# Designing a nanobody against ribosomal protein eL18

The surface this nanobody covers on eL18, a large ribosomal subunit protein from Pyrobaculum aerophilum, spans strands, helices and loops, with hydrophobic side chains lying among charged ones.

Target sequence: MPPNPTGPTNSQLRMLARFLRKAARANSASIWRVVAEFVEKPRRQRVIVNVGKLNRVAKEGDVVVVPGKLLAGGQLNKKIIVAAVKISPKAARKVIEAGGEVLTIPELVRKYPRGSGVRIVI

Starting nanobody: ELQLVESGGGLVQAGGSLTVSCAASGFTSDFYRTHWSRQAPGKERELVATILSSGSTYYADTVKGRFTISRDNAKNTLYLQMNSLKPEDTAMYYCARLDLSKGFKTYWGQGTQVTVSG

The two are predicted to dock like this:
């Protein structure tokens, strides 16, 4: 059964937002509530970020959450950990080849439950 | 003491196969990426194959379909199975571990030489 090729369904986004709000309460970490709010936005307002923007705004070694789609536009030459709702295969390749790492948002929350040092990029 | 020790290199005929290994000791983090890189004489070190922290794998285009990276967590050992070897694969092969919990600290082994004749 092929998955939704254009991105996660509304039910998948609702489940992610519920997970994030639970994590925010459990860890006293308001960052996850803020991420949940962006994830829940209507389709026209959903976050889309290209790797070129990450290169401009992030510092070497940053841990970044994109509460939407990460796309491959531009270049990335900084080592970062990035999580997003969806990461295009080409964007993931650019992150890995720059020496960084890609995670799902639940994986990022498990590794940084209090969100200390995590930056939101929109 | 944190150590990565590669082994299994050697001389092999073109078209042949070889497995190299990397034994890790002293590492306590479970939040890491591990990979093989190689460096041929006069060239820059290049990434060959990676196991991401998620367990997903990535391969350089030059080795796709011929090389397989794998890991035995019980032995704390990383492997690279190399098939259909070409003279262009001749290089010093290094394993590396990137500790994602410590600001992207990268640990390298001393390397193992793979030489493909033919």
């Amino acid at each position: 059964m092929p998955p939704n090729p254009t991105g996660p369904t509304n039910s998948q986004l609702r489940m992610l937002a519920r997970f994030l709000r639970k994590a925010a309460r459990a860890n006293s970490a308001s960052i996850w509530r803020v991420v949940a709010e962006f994830v829940e936005k209507p389709r026209r307002q959903r976050v889309i970020v290209n790797v070129g923007k990450l290169n401009r705004v992030a510092k070497e070694g940053d841990v970044v959450v994109v509460p939407g789609k990460l796309l491959a536009g531009g270049q990335l030459n900084k080592k970062i950990i990035v999580a997003a709702v969806k990461i295009s295969p080409k964007a993931a390749r650019k992150v890995i080849e720059a020496g960084g790492e890609v995670l799902t948002i639940p994986e990022l929350v498990r590794k940084y439950p209090r969100g200390s040092g995590v930056r939101i990029v929109i | 003491e944190l150590q990565l020790v590669e082994s299994g290199g050697g001389l092999v005929q073109a078209g042949g196969s070889l497995t190299v290994s990397c034994a890790a000791s002293g590492f306590t983090s479970d939040f890491y990426r591990t990979h093989w890189s190689r460096q041929a004489p006069g060239k820059e070190r290049e990434l060959v194959a990676t196991i991401l922290s998620s367990g997903s794998t990535y391969y350089a285009d030059t080795v796709k379909g011929r090389f397989t990276i794998s890991r035995d967590n019980a032995k704390n050992t990383l492997y690279l199975q190399m098939n259909s070897l070409k003279p262009e694969d001749t290089a010093m092969y290094y394993c590396a571990r990137l500790d994602l919990s410590k600001g992207f600290k990268t640990y390298w082994g001393q390397g193992t030489q793979v030489t493909v004749s033919g």

All structures and binding effects here are computed predictions, not measurements. Residues are numbered sequentially along each chain, without an antibody numbering scheme. Each step changes the parent sequence, meaning the best design so far, and is compared with it.

## Step 1: F104L

Problem: What would you expect from F104L in the binder's CDR3?

Solution: Expect weaker binding. Binder Phe104 rests against target Gly61, Lys79, Ile80 and Ile81, whereas the leucine variant has no reliable pose. The starting arrangement may depend on the ring's broad surface. The change is dropped.

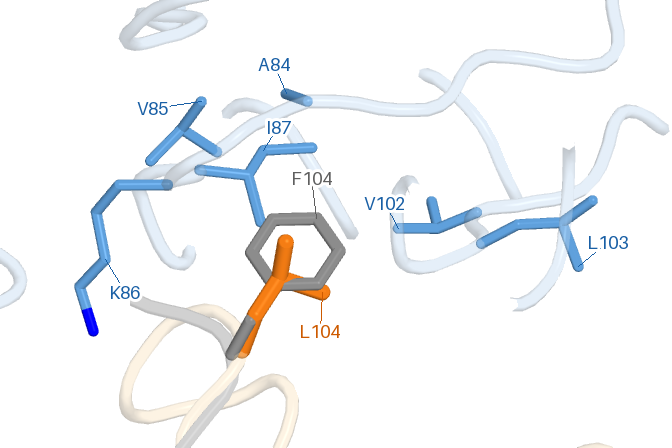
F104L near target Val85, Ile87 and Leu103, with the old binder laid onto the new pose, the old side chain gray, the new one orange and target residues blue. Here and below, any dashes link polar atoms that lie close in one sampled model; the discussion ignores those that don't recur across predictions.

## Step 2: L52G, S56I, T57I, Y58W

Problem: With L52G, S56I, T57I and Y58W in CDR2, does the binder hold on as well as before?

Solution: No, it is predicted to hold less well. Binder Leu52 and Tyr58 originally cover target Ile96, with Leu52 also meeting target Glu101, while binder Ser56 and Thr57 have no steady partners. Glycine may remove useful packing, but the new pose is uncertain and no change is isolated. The parent sequence stays.

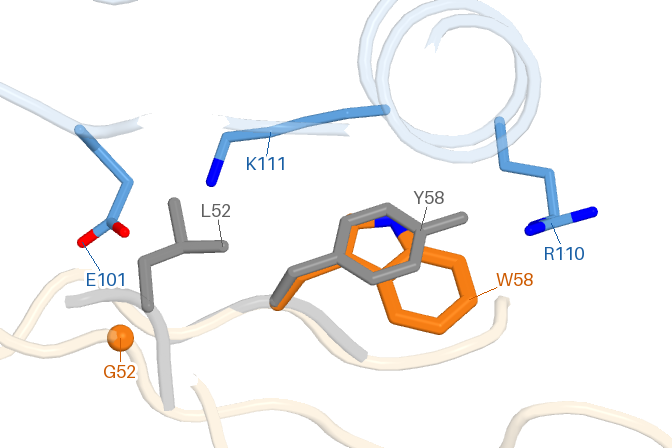
Y58W and L52G with target Glu101, Arg110 and Lys111, the old binder overlaid on the new pose.

## Step 3: T28I, T34E, Y58W, F104I

Problem: Weaker or stronger: the binder with T28I, T34E, Y58W and F104I?

Solution: Much weaker, by prediction. In the parent sequence, CDR1 residues Thr28 and Thr34 make no steady contact, while Tyr58 and Phe104 reach target Ile96 and Ile81, respectively. The variant cannot be placed reliably, so contacts do not identify the cause. All four changes are discarded.

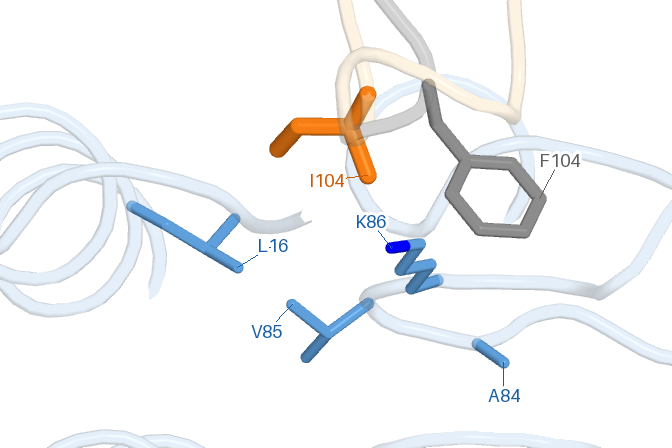
F104I with target Leu16, Ala84, Val85 and Lys86, the old binder overlaid on the new pose.

## Step 4: T28I, T34M, L52G, Y58W

Problem: The variant with T28I, T34M, L52G and Y58W binds about as well as the parent sequence. True or false?

Solution: False; predicted binding is far worse, and the parent sequence stays. As in step 2, both binder side chains packed against target Ile96 are replaced, and no dependable pose emerges. That shared loss may matter, although the two CDR1 changes could also disturb the loop.

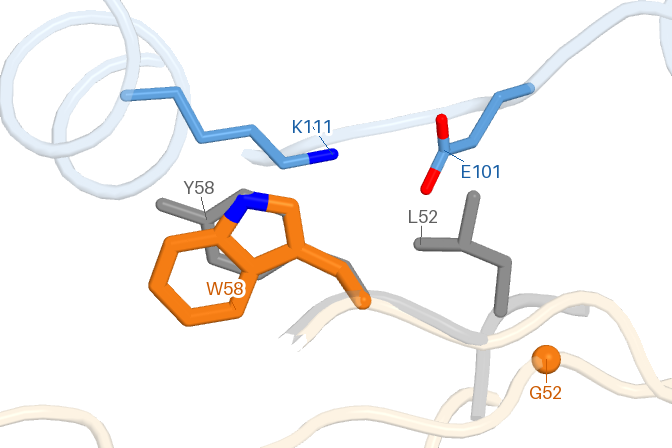
Y58W and L52G with target Glu101 and Lys111, the old binder overlaid on the new pose.

## Step 5: R33N

Problem: What would you expect from R33N in CDR1?

Solution: Expect weaker binding. Binder Arg33 hydrogen-bonds to the backbone of target Ile96 and Gly100. Asparagine may neither reach those partners nor compensate elsewhere, though its pose is too uncertain to tell. The change is dropped.

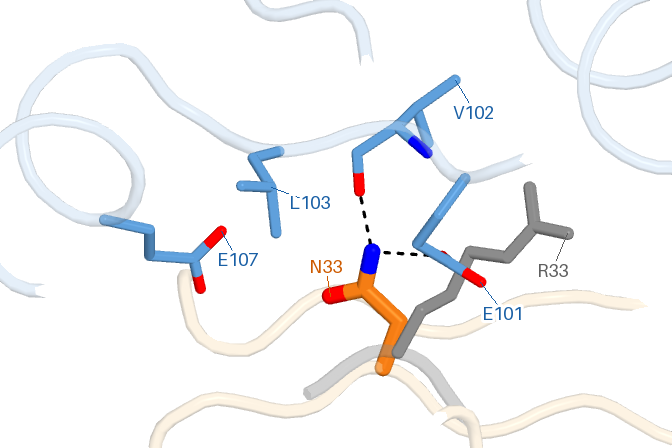
R33N with target Glu101, Val102, Leu103 and Glu107, the old binder overlaid on the new pose.

## Step 6: S54R

Problem: Does the S54R variant hold onto the target as well as before?

Solution: No, its predicted hold is weaker. CDR2 Ser54 only grazes target Glu101 and Glu107. Arginine would complement their charge, yet the variant finds no convincing pose, perhaps because of its bulk. Serine stays.

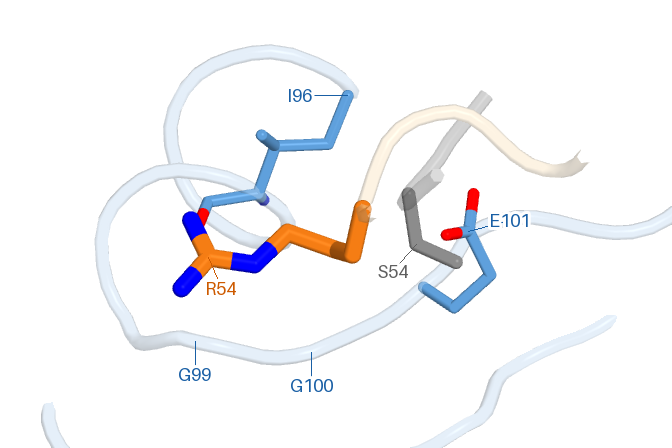
S54R with target Ile96, Gly99, Gly100 and Glu101, the old binder overlaid on the new pose.

## Step 7: F31I, L98R, S101D, F104L

Problem: Weaker or stronger: the binder with F31I, L98R, S101D and F104L?

Solution: Stronger, by prediction, and the pose shifts. In CDR3, Leu98 only brushes target Gly99, whereas Arg98 lies against it and hydrogen-bonds to the target backbone at Ile96 and Gly99. Binder Asp101 replaces an unengaged serine and forms a salt bridge with target Lys111. Binder Leu104 meets target Lys79, Ile81 and Gly100.

CDR1 pays a price: Ile31 loses phenylalanine's contacts with target Ile81, Leu103, Lys111 and Tyr112, while binder Asp30 loses its salt bridge and Arg33 its backbone partners. Elsewhere, binder Leu47, Ser53 and Leu100 gain target Ile96, Glu107 and Lys111, respectively.

No single change earns the credit, and F104L was unfavorable alone, so its effect may depend on context. All four enter the parent sequence.

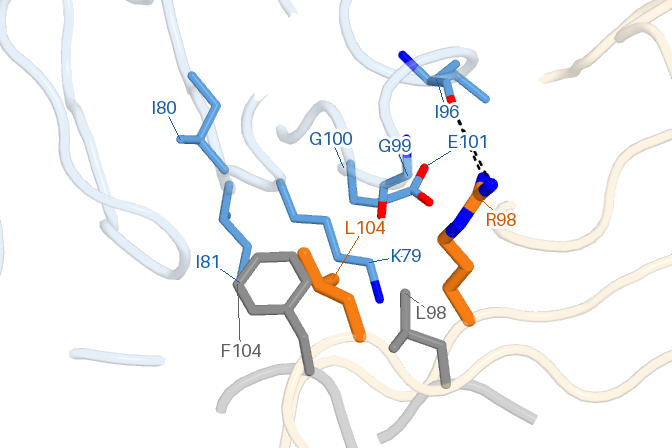
F104L and L98R with target Lys79, Ile81, Ile96, Gly99 and Gly100.

## Step 8: R33T

Problem: The R33T variant and the parent sequence bind about equally. True or false?

Solution: False; the variant is predicted to bind better. In the shifted pose, binder Arg33 lies against target Glu101 and pairs with Glu107. Threonine gives up that salt bridge but touches target Ile96 and hydrogen-bonds to Glu101, while binder Ile31 gains target Glu107 and Arg110. A short side chain offering both methyl and hydroxyl groups seems to suit this mixed patch. R33T is kept.

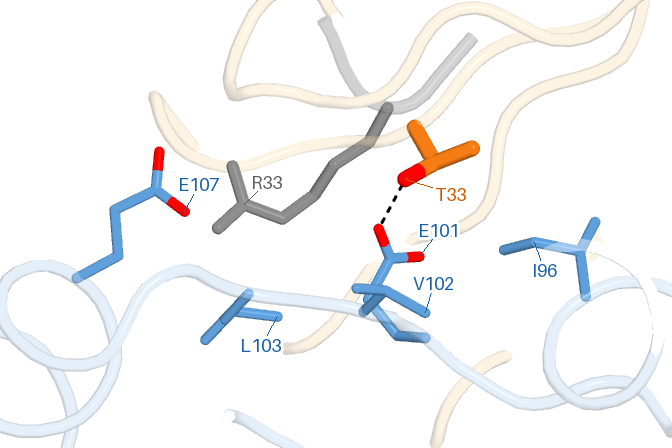
R33T with target Ile96, Glu101 and Glu107.

## Step 9: Y58W

Problem: What would you expect from Y58W alone?

Solution: Expect roughly unchanged binding. Binder Tyr58 now sits on target helix residues Pro89 and Ala92. Tryptophan meets Pro89 and Arg93 instead, and binder Thr50 loses target Ile96. The larger ring apparently just trades contacts, so it is not adopted.

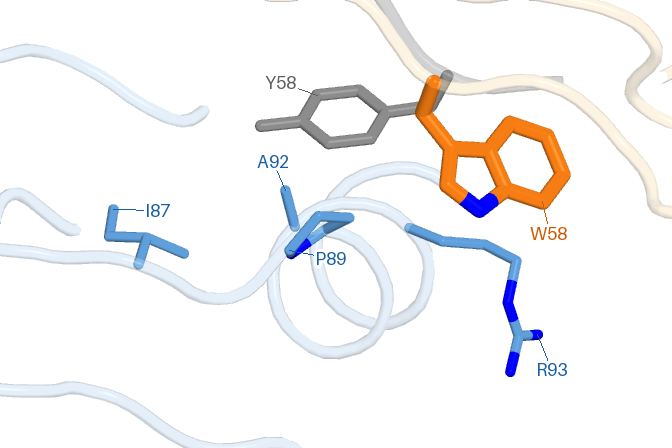
Y58W with target Ile87, Pro89, Ala92 and Arg93.

## Step 10: L52I, S56I, D101S, K102S

Problem: With L52I, S56I, D101S and K102S, does the binder hold on as well as before?

Solution: No, it is predicted to hold less well. Binder Ile52 keeps target Val102 but loses Ile96, and binder Ser101 cannot maintain the salt bridge to target Lys111. Binder positions 56 and 102 remain unengaged. Among other rearrangements, binder Thr33 loses a hydrogen bond to target Glu101. These losses plausibly outweigh the contacts gained elsewhere, and the parent sequence stays.

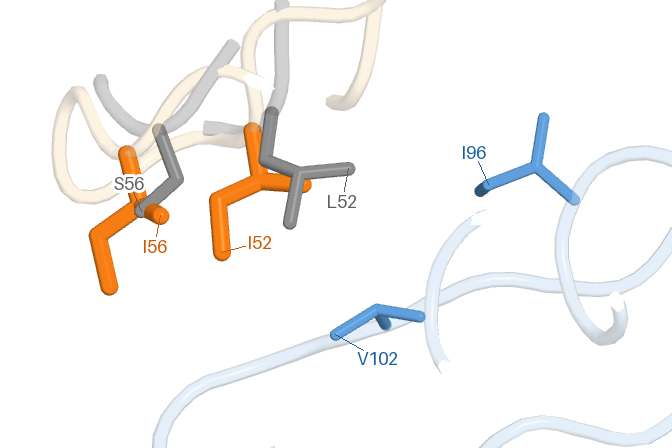
L52I and S56I with target Ile96 and Val102.

## Step 11: L104D

Problem: Weaker or stronger: the binder with L104D?

Solution: Far weaker, as modelled. Binder Leu104 nestles against target Lys79, Ile80, Ile81 and Gly100. Aspartate exchanges all this for a salt bridge to Lys79, and binder Lys64 and Arg98 end up near like charges, target Arg93 and Lys79. The new charge pair seems a poor substitute for nonpolar packing. Leucine stays.

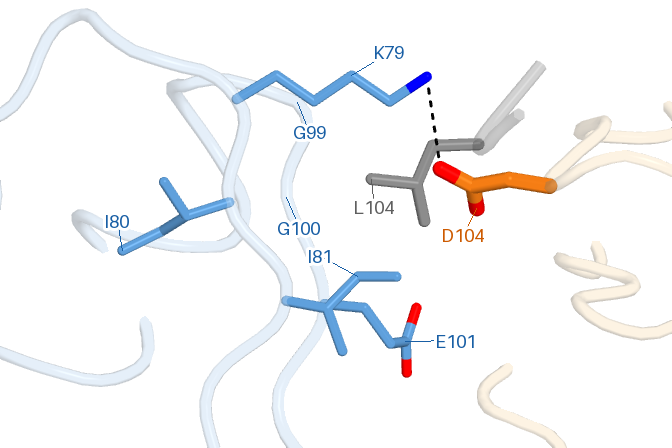
L104D with target Lys79, Ile80, Ile81 and Gly100.

## Step 12: L104Y

Problem: The L104Y variant and the parent sequence bind about equally. True or false?

Solution: False; predicted binding is worse. Of leucine's target partners, tyrosine retains only Ile81. Binder Arg98 gains contact with target Gly100 and a salt bridge to Glu101, apparently too little to compensate. The longer, hydroxyl-bearing side chain may fit this pose poorly, and it is dropped.

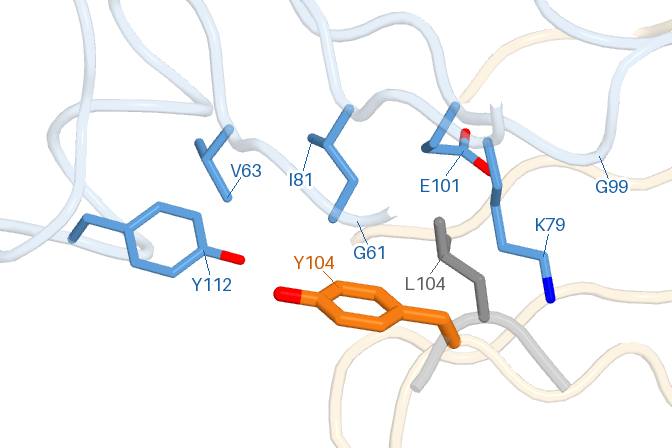
L104Y with target Gly61, Lys79, Ile81 and Glu101.

## Step 13: Y58V

Problem: What would you expect from Y58V?

Solution: Expect stronger binding. Binder Val58 touches target Pro89 and Arg93, where tyrosine touches Pro89 and Ala92. Tryptophan reaches the same pair as valine without benefit, so the partners alone do not explain the gain. A compact side chain may sit more comfortably against the helix. Y58V is kept.

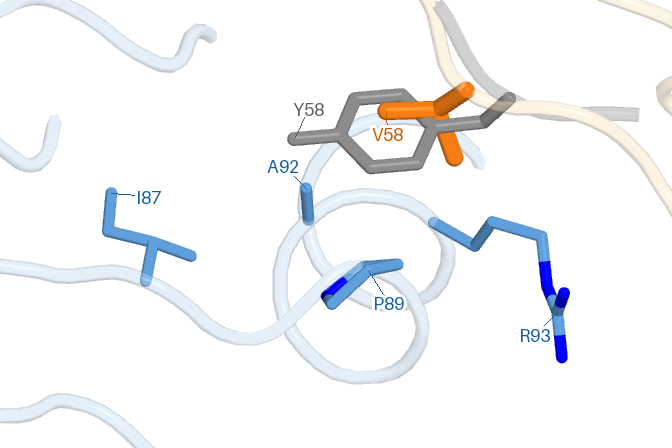
Y58V with target Ile87, Pro89, Ala92 and Arg93.

## Step 14: I31Q

Problem: Does the I31Q variant hold onto the target as well as before?

Solution: Yes, about as well, by prediction. Binder Ile31 leans on target Arg110, whereas glutamine only skims Glu107. Binder Tyr32 gains target Leu103 and Glu107, and binder Thr33 gains target Val102, but binder Leu52 loses target Ile96. The effects appear to cancel, and the parent sequence stays.

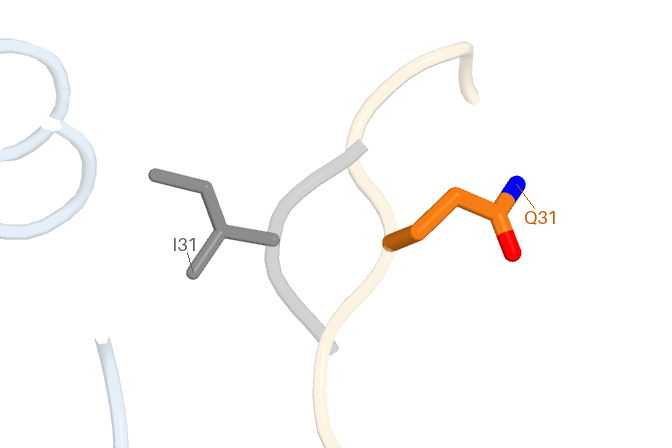
I31Q with the old binder overlaid on the new pose and no target residue near enough to draw.

## What this target wants from a binder

The best design carries F31I, R33T, Y58V, L98R, S101D and F104L. It is predicted to bind far better than the start, with moderate confidence in its modelled interface.

Final sequence: ELQLVESGGGLVQAGGSLTVSCAASGFTSDIYTTHWSRQAPGKERELVATILSSGSTVYADTVKGRFTISRDNAKNTLYLQMNSLKPEDTAMYYCARRDLDKGLKTYWGQGTQVTVSG

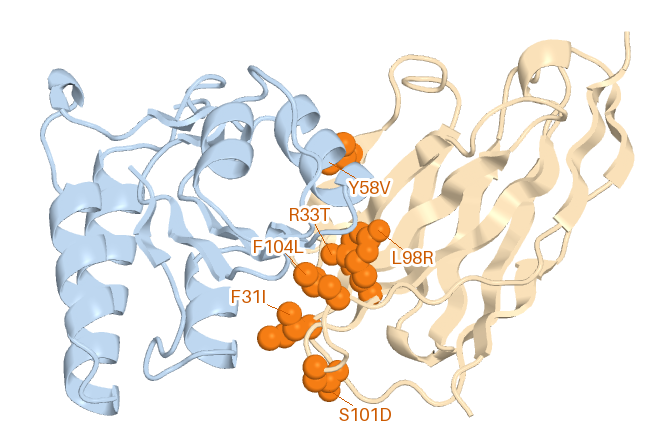
The final complex, with the target pale blue, the binder pale orange and side chains that differ from the start as orange spheres.

The predictions favor nonpolar cover over two target patches. Binder Thr33, Leu47, Thr50 and Leu52 surround target Ile96. Binder Leu100 and Leu104 cover target Ile81 and its neighbors. Beside these patches, compact Val58 in the binder suits the target helix at Pro89 and Arg93.

Polar contacts complete the modelled interface. Binder Thr33 and Ser53 hydrogen-bond to target Glu101 and Glu107, respectively, and binder Arg98 reaches the backbone of target Gly99 and Gly100. Binder Asp30 and Asp61 pair with target Arg110 and Arg93.

Single changes give the clearest guidance: in this pose, the predictions favor threonine at binder position 33, valine at 58 and leucine at 104, while 31 accepts isoleucine or glutamine. They disfavor aspartate or tyrosine at 104 and, in the starting design, asparagine at 33 or arginine at 54. Above all, they caution against giving up packing at position 104 to gain a salt bridge.